A tryptophan on one of the target's helices stood out at this binding site, with several binder side chains gathered around it. The target was a pyridoxamine 5'-phosphate oxidase family protein from Nitrososphaerota, and the starting design was a 63-residue minibinder.

Target sequence: MKGSNKQVKFTKKEVSFLIENEVCRVATSHNDIPHIVPVNYIHENDFLYFATDYNTKKYKNLEKNKRIAVIIDVYNSSLNNKAVVIQGTADLVETGEEFKRLYKIFERKFEWVRNDPWRGGEAPFVKVQSGNKVSWGLEDS

Starting design: MIRRNRRFIAAVNDDKEVYVYDEDGRLVAFLEQYGKGGRPMIEFFSPPEDYPEIRELIREVLQ

Predicted complex (target, then binder):
Amino acid sequence: MKGSNKQVKFTKKEVSFLIENEVCRVATSHNDIPHIVPVNYIHENDFLYFATDYNTKKYKNLEKNKRIAVIIDVYNSSLNNKAVVIQGTADLVETGEEFKRLYKIFERKFEWVRNDPWRGGEAPFVKVQSGNKVSWGLEDS
Amino acid sequence: MIRRNRRFIAAVNDDKEVYVYDEDGRLVAFLEQYGKGGRPMIEFFSPPEDYPEIRELIREVLQ
Repeated sequence: MKGSNKQVKFTKKEVSFLIENEVCRVATSHNDIPHIVPVNYIHENDFLYFATDYNTKKYKNLEKNKRIAVIIDVYNSSLNNKAVVIQGTADLVETGEEFKRLYKIFERKFEWVRNDPWRGGEAPFVKVQSGNKVSWGLEDS
Repeated sequence: MIRRNRRFIAAVNDDKEVYVYDEDGRLVAFLEQYGKGGRPMIEFFSPPEDYPEIRELIREVLQ
């Protein structure tokens, strides 16, 4: 059986939460060794995107294993615990029109991108296709 | 390894991943790699006016 990464649609409340936040934690693995780090991300049309670099551990893991897990959460004492958790697959966006489009979004949104710009082929974006998701604390029916 | 100043704490692990926190414990920057072709990619979760101070602390913790 192939990996069952069904395309999922986020609810309206989940989309609002994903748009309100800009940091997620991404988990990747190779040879049963997991790795987890924070990244800035964007949400667009039920995909998540983040930037990475060709020499990072998460990139090297994703070269060997496209499976990825992502969490976005807000912890603000016992009253405001919100999260979206995603399991899915990752694709690379390295050059071309999709790279240029994503770069403009990241450049507009994140000052650190504007402070140290790059071009296609220098560092990739990762496109996360959600296969499973769960959320809580969003008052979604 | 840890380096700190009045406002921030930077920690680096054996994989050369650097985490920077403010005095309230909030993550304000992350560097997964330093010196890639002489061009490190630092992700900031902080206001831009803090970037120079945070960059310096990252440089210090990586020495």

The site ran from that tryptophan, W112, and the loop carrying D116 and W118, across a strand spanning H35 to N40, to the target lysines K57 and K58. Every structure and every judgment about binding came from prediction rather than measurement. Each trial made one or more swaps in the working design, meaning the best binder up to that point, and was compared with it.

## Trial 1: Y19F

The Y19F swap removed the hydroxyl from a binder strand residue that rested against target P38. It was predicted to be harmless but brought no gain, so Y19 stayed. F19 met P38 too, suggesting that the hydroxyl contributed little.

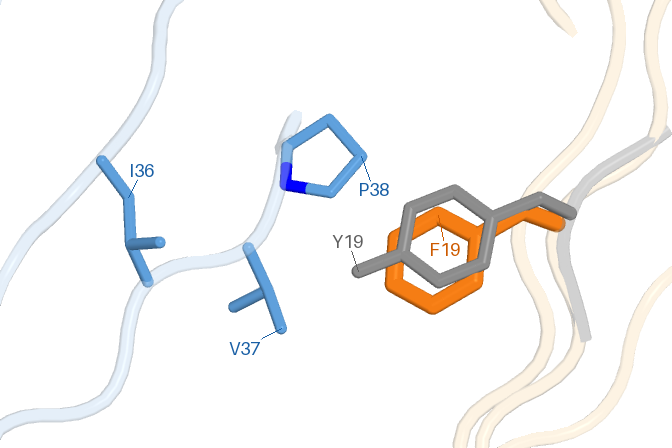
Y19F beside target I36, V37 and P38, with the old side chain gray, the new one orange and target residues blue. Dashes in these pictures mark polar contacts in a single prediction; the text follows the consensus of the predictions, so the two can differ.

## Trial 2: G37N, M41R, E43Q

Three binder loop positions changed. G37 had no lasting target contact, M41 lay against target W112 and W118, and E43 touched V39 and W112 while hydrogen bonding to the backbone of N40. The set was expected to enhance affinity and entered the working design.

R41 kept both tryptophan contacts and reached target D116, hydrogen bonding to its backbone. Q43 held on to N40 and W112, while N37 found no partner. Elsewhere, binder Q33 met target T52 and D53, and binder R55 formed a salt bridge with D116. Arginine plausibly suited this aromatic, acidic patch, though no swap could be credited separately.

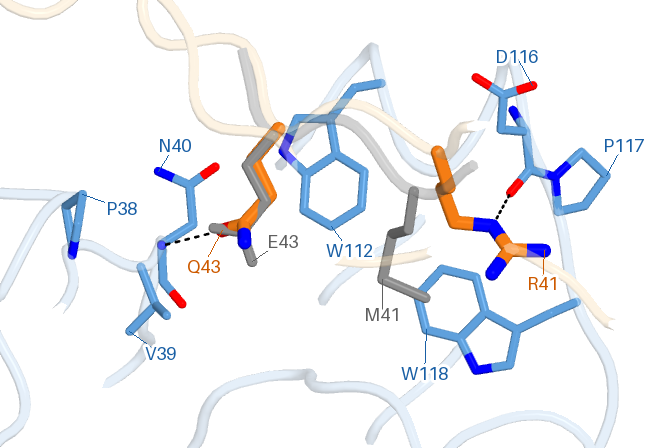
M41R and E43Q with target V39, N40, W112, D116 and W118.

## Trial 3: E17Q

Binder E17, a strand residue hydrogen bonded to target H35, became its neutral amide. The swap was predicted to be harmful and was dropped. Q17 still bonded to H35, but the salt bridges from binder D15 to target K57 and binder R55 to target D116 disappeared. Binder R41 gained a bridge to D116, and F45 reached target P38. Since the hydrogen bond survived, the negative charge near K57 probably mattered.

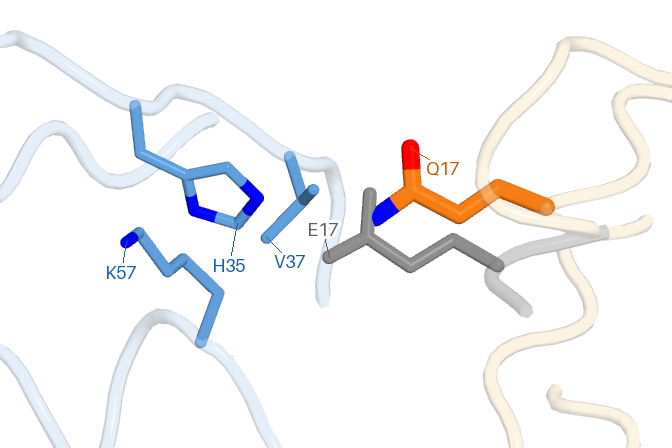
E17Q with target H35, V37 and K57.

## Trial 4: F30V, R41T, Y51F

Before these swaps, binder strand residue F30 covered target V37 and P38, R41 engaged W112, D116 and W118, and helix residue Y51 touched E111. The combination was expected to reduce affinity sharply and was discarded. No reliable complex was modelled. Shortening both F30 and R41 may have stripped away buried surface, but there were no contacts to confirm it.

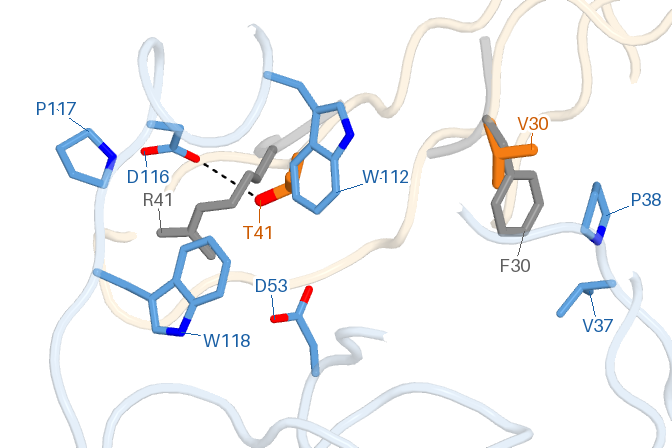
R41T and F30V with target V37, P38, W112, D116 and W118.

## Trial 5: Y19V

Valine replaced the binder ring that leaned on target P38. Predicted affinity was essentially unchanged, and the working design kept Y19. V19 made no lasting contact, and binder F44, P48 and R55 lost their links to target W112, E111 and D116, respectively. An aromatic ring at position 19 therefore seemed dispensable.

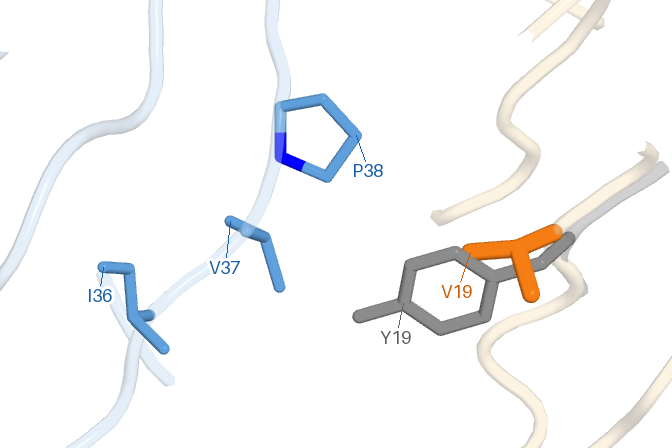
Y19V with target I36, V37 and P38.

## Trial 6: P40M, Q43I, F45N

Binder strand residue P40 had no regular partner. In the following loop, Q43 bonded to the backbone of target N40 and touched W112, while F45 sat against V23 and N40. These swaps were predicted to be very harmful and were not kept. The binder's placement was uncertain, so losing an amide hydrogen bond and an aromatic contact was only a possible explanation.

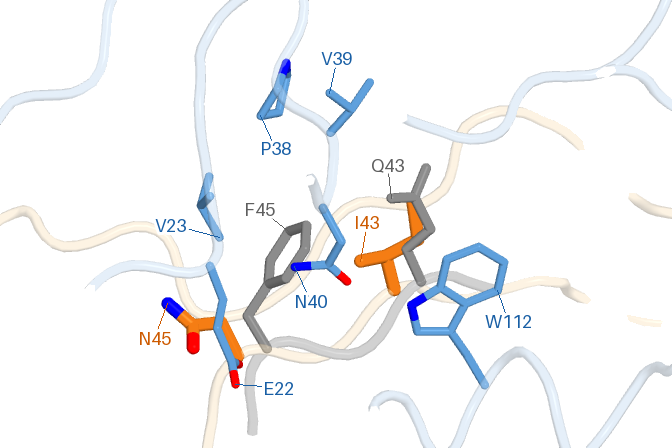
Q43I and F45N with target V23, V39, N40 and W112.

## Trial 7: E32D

This swap shortened a binder loop residue that touched target T56 and formed a salt bridge with K58. It was predicted to be helpful, and D32 was carried forward. Aspartate preserved both interactions. Neighbouring Q33 gained a hydrogen bond to the backbone of target A51, while binder F44 left W112. The shorter acid may have drawn the loop closer without giving up the charge pair.

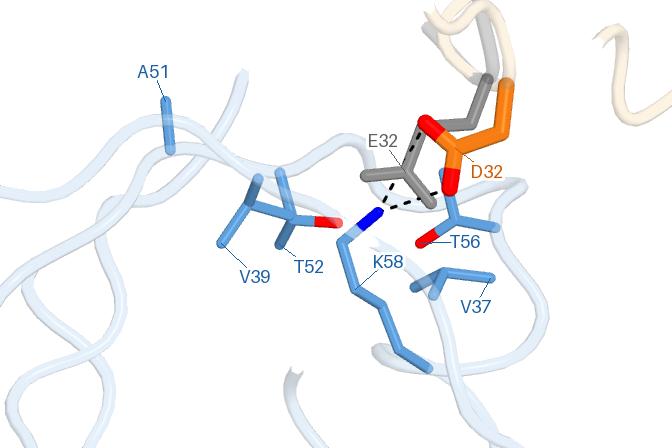
E32D with target A51, T52, T56 and K58.

## Trial 8: Y19F, D32S, Y34E

Binder Y19 touched target P38, D32 engaged T56 and K58, and strand residue Y34 made a backbone hydrogen bond to D53. Together the swaps were expected to reduce affinity greatly, and none was retained.

S32 lost the K58 bridge and only grazed T56, and binder Q33 lost its hold on target A51, T52 and D53. E34 met target N55 and paired with K60, and binder K36 and R41 gained links to D53. As Y19F alone had been harmless, the cost probably came from the other swaps, perhaps the missing acid at 32.

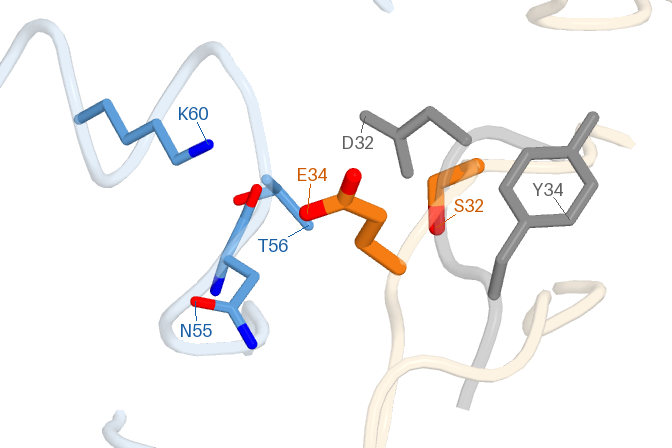
Y34E and D32S with target N55, T56 and K60, the old binder laid onto the new pose.

## Trial 9: R41Y

Binder R41 lay against target W112 and W118 and held D116 through both a salt bridge and a bond to its backbone. Tyrosine here was predicted to be strongly harmful, so arginine stayed. Y41 merely touched D116. A rigid, neutral ring apparently could not replace a flexible chain that lay along the tryptophans and ended in a positive charge.

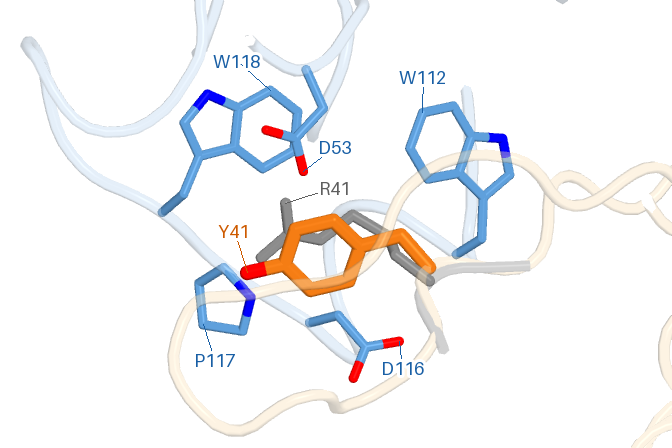
R41Y with target D53, W112, D116 and W118.

## Trial 10: P48L

Leucine replaced a proline in the binder's helix that only brushed target E111. The swap was expected to enhance affinity and joined the working design. L48 settled against E111, and binder F44 and Y51 regained contact with target W112. Leucine's longer reach, or a backbone freed from proline, may have seated the helix better.

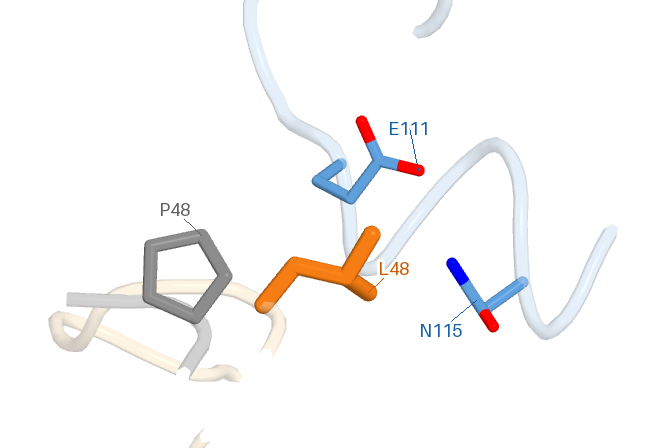
P48L with target E111 and N115.

## Trial 11: D15N, E17Q, R55K

Binder loop residue D15 paired with target K57, E17 bonded to H35, and helix residue R55 paired with D116. Neutralising both acids while swapping arginine for lysine was predicted to be very harmful, and the set was rejected. No dependable binding arrangement emerged. E17Q had already been unfavourable alone, and removing a nearby acid probably compounded it.

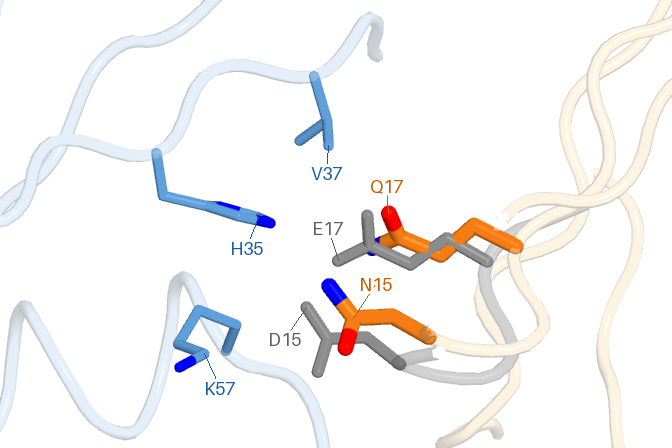
E17Q and D15N with target H35, V37 and K57.

## Trial 12: D15N, E17S, R55E

The same binder partners of target K57, H35 and D116 changed, now with serine at 17 and a reversed charge at 55. This was expected to reduce affinity severely, leaving the working design as it was. The complex could not be modelled with confidence. Beyond the loss of D15 and E17, E55 might have repelled target D116.

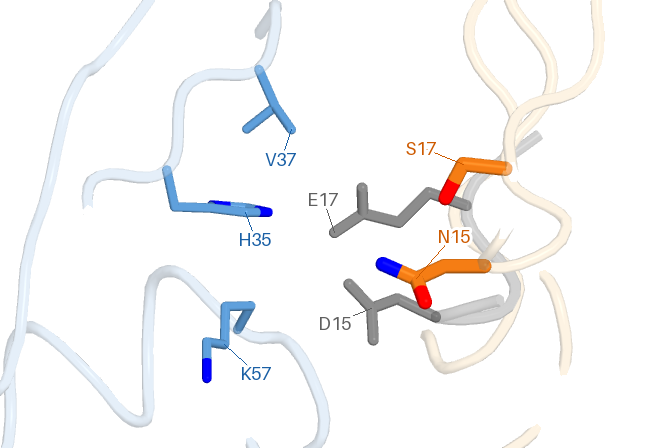
E17S and D15N with target H35, V37 and K57.

## Trial 13: E17Q, F30I, L48M

These swaps altered binder E17 at target H35, F30 over V37 and P38, and L48 against E111. The trio was predicted to be highly harmful and was set aside. With no trustworthy structure, the cause stayed open, although isoleucine may have covered the target strand less well than a flat ring, adding to the cost of E17Q.

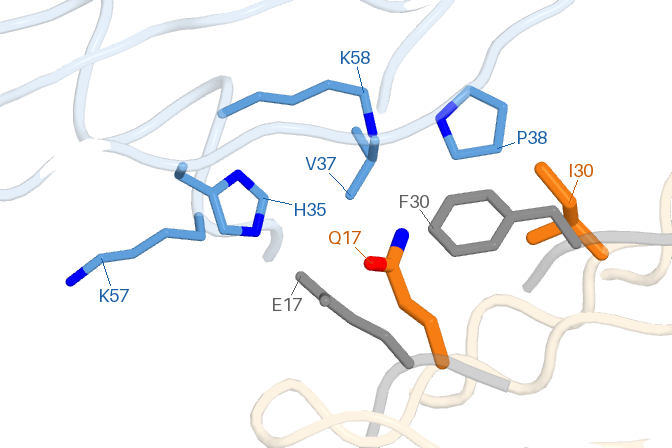
E17Q and F30I with target H35, V37, P38, K57 and K58.

## Trial 14: F30L, Q33H, F44E

Binder F30 rested on target V37 and P38, while loop residue Q33 touched T52 and D53 and F44 touched W112. Replacing them was expected to reduce affinity substantially, and the variant was dropped. It had no convincing docked position. Losing two aromatic rings, one for an acid beside W112, could have weakened the nonpolar packing.

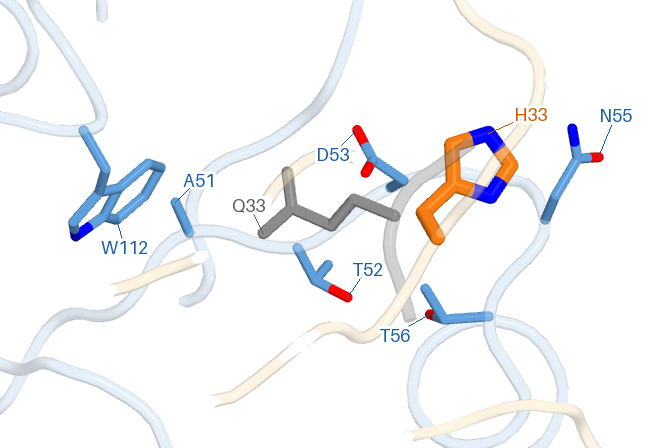
Q33H with target A51, T52, D53, N55 and T56.

## Trial 15: E17K, R41H, L48V

Binder E17 had bonded to target H35, R41 had spanned W112, D116 and W118, and L48 had met E111. The swaps were predicted to be very harmful and went no further. No contacts could be read reliably. Lysine may have been repelled by target K57, and histidine probably lacked arginine's reach and steady charge.

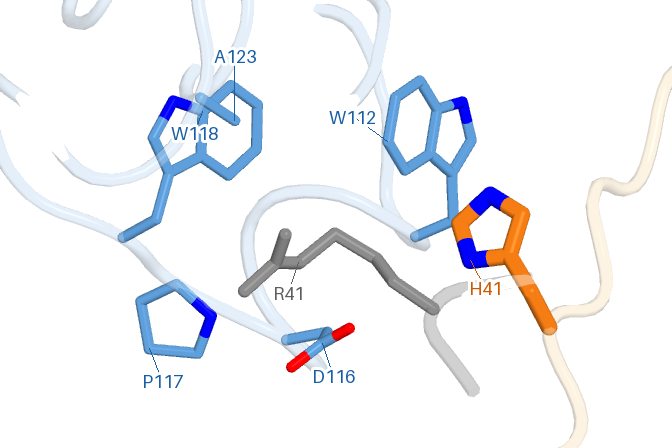
R41H with target W112, D116, P117, W118 and A123.

## Trial 16: E17I

A branched hydrophobic residue replaced the binder glutamate that hydrogen bonded to target H35. This lone swap was expected to reduce affinity greatly, so E17 remained. I17 only skimmed H35 and V37, and backbone hydrogen bonds from binder D32 and Y34 to target N55 and D53 vanished. Alongside the milder E17Q result, this suggested that both charge and hydrogen bonding counted.

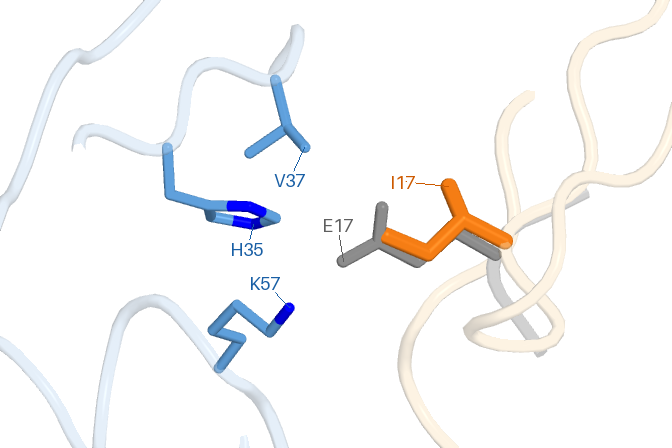
E17I with target H35, V37 and K57.

## Trial 17: D15S

Serine took the place of binder D15, the salt bridge partner of target K57. It was predicted to be strongly harmful and was not adopted. S15 had no lasting contact, binder D32 lost its backbone bond to target N55, and binder F44 and Y51 came away from W112. The charge pair may have helped position the binder across the whole site.

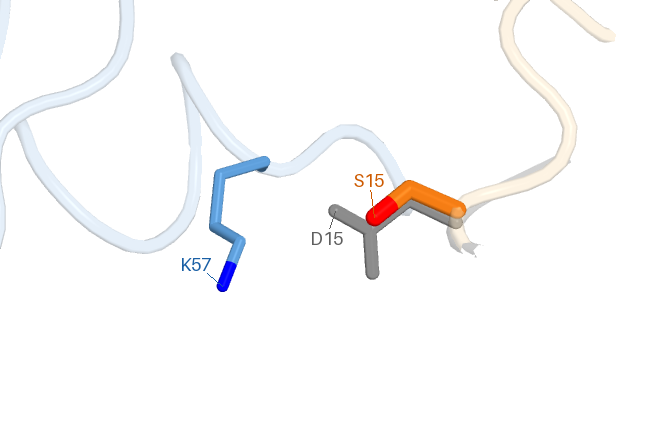
D15S with target K57.

## Trial 18: F30W, R39I, Q43L

Binder F30 lay on target V37 and P38, strand residue R39 paired with D116, and Q43 touched W112 and bonded to the N40 backbone. These swaps were expected to reduce affinity steeply and were discarded. The binding geometry was unresolved. Tryptophan may have been too bulky, and the aliphatic replacements could not supply the former polar interactions.

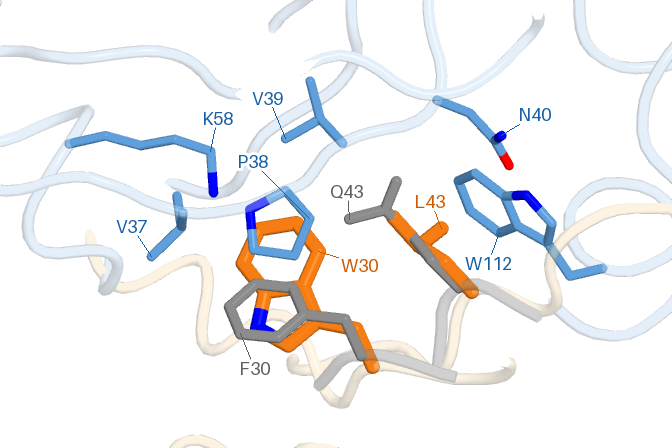
Q43L and F30W with target V37, P38, N40 and W112, the variant laid onto the earlier design's pose.

## Trial 19: K16R, Q33G, S46V

Binder K16, in a strand, and S46, in a loop, had no persistent target contacts, while Q33 rested against target T52 and D53. The set was predicted to be helpful and became the working design.

R16 and V46 found no steady partners, and G33 lightly brushed target D53, N55 and T56. Binder R41 shifted its packing from target D116 to D53 and gained a salt bridge there, while binder D32 and Y34 lost backbone bonds to N55 and D53. Glycine may have made room for R41, but the swaps were not tested separately.

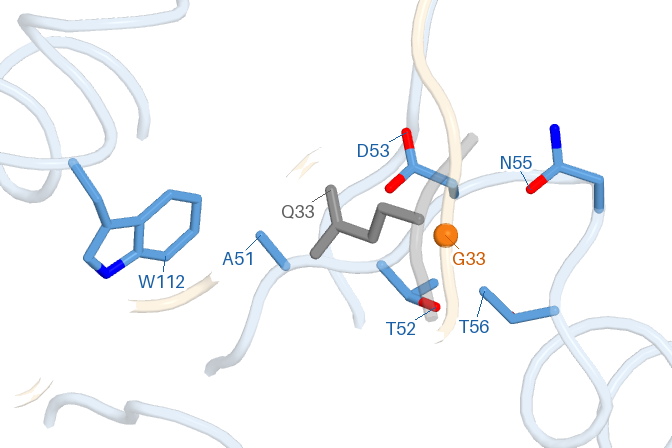
Q33G with target T52, D53, N55 and T56.

## The final design

The design from trial 19 was the best overall, with a confidently modelled interface and much better predicted binding than the start. It carried K16R, E32D, Q33G, G37N, M41R, E43Q, S46V and P48L.

Final design: MIRRNRRFIAAVNDDREVYVYDEDGRLVAFLDGYGKNGRPRIQFFVPLEDYPEIRELIREVLQ

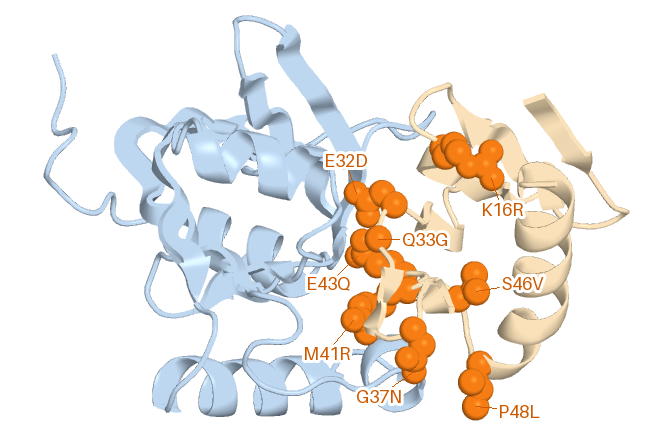
The whole final complex, with the target pale blue, the binder pale orange and side chains that differ from the start as orange spheres.

## What the target wanted

The predictions favoured acids facing the target's basic edge: binder D15 at K57, E17 at H35, and a short aspartate at 32 beside K58. They also favoured arginine at binder position 41, lying along target W112 and W118 and pairing with D53 and D116. Leucine was preferred to proline at 48, against target E111. Single swaps supported each of these choices.

Evidence from combined swaps was less direct. It favoured keeping binder F30 over target V37 and P38, F45 against V23 and N40, and F44 and Y51 around W112. It also supported a hydrogen bonding glutamine at 43 for the target's N40 backbone, and possibly glycine at 33. Binder position 19 was tolerant, accepting phenylalanine or valine.

The predictions argued against removing the acids at 15 or 17, even for a similarly shaped amide, and against putting a ring or a short side chain at 41. More tentatively, they disfavoured losing the acid at 32, replacing F30, or making position 43 hydrophobic.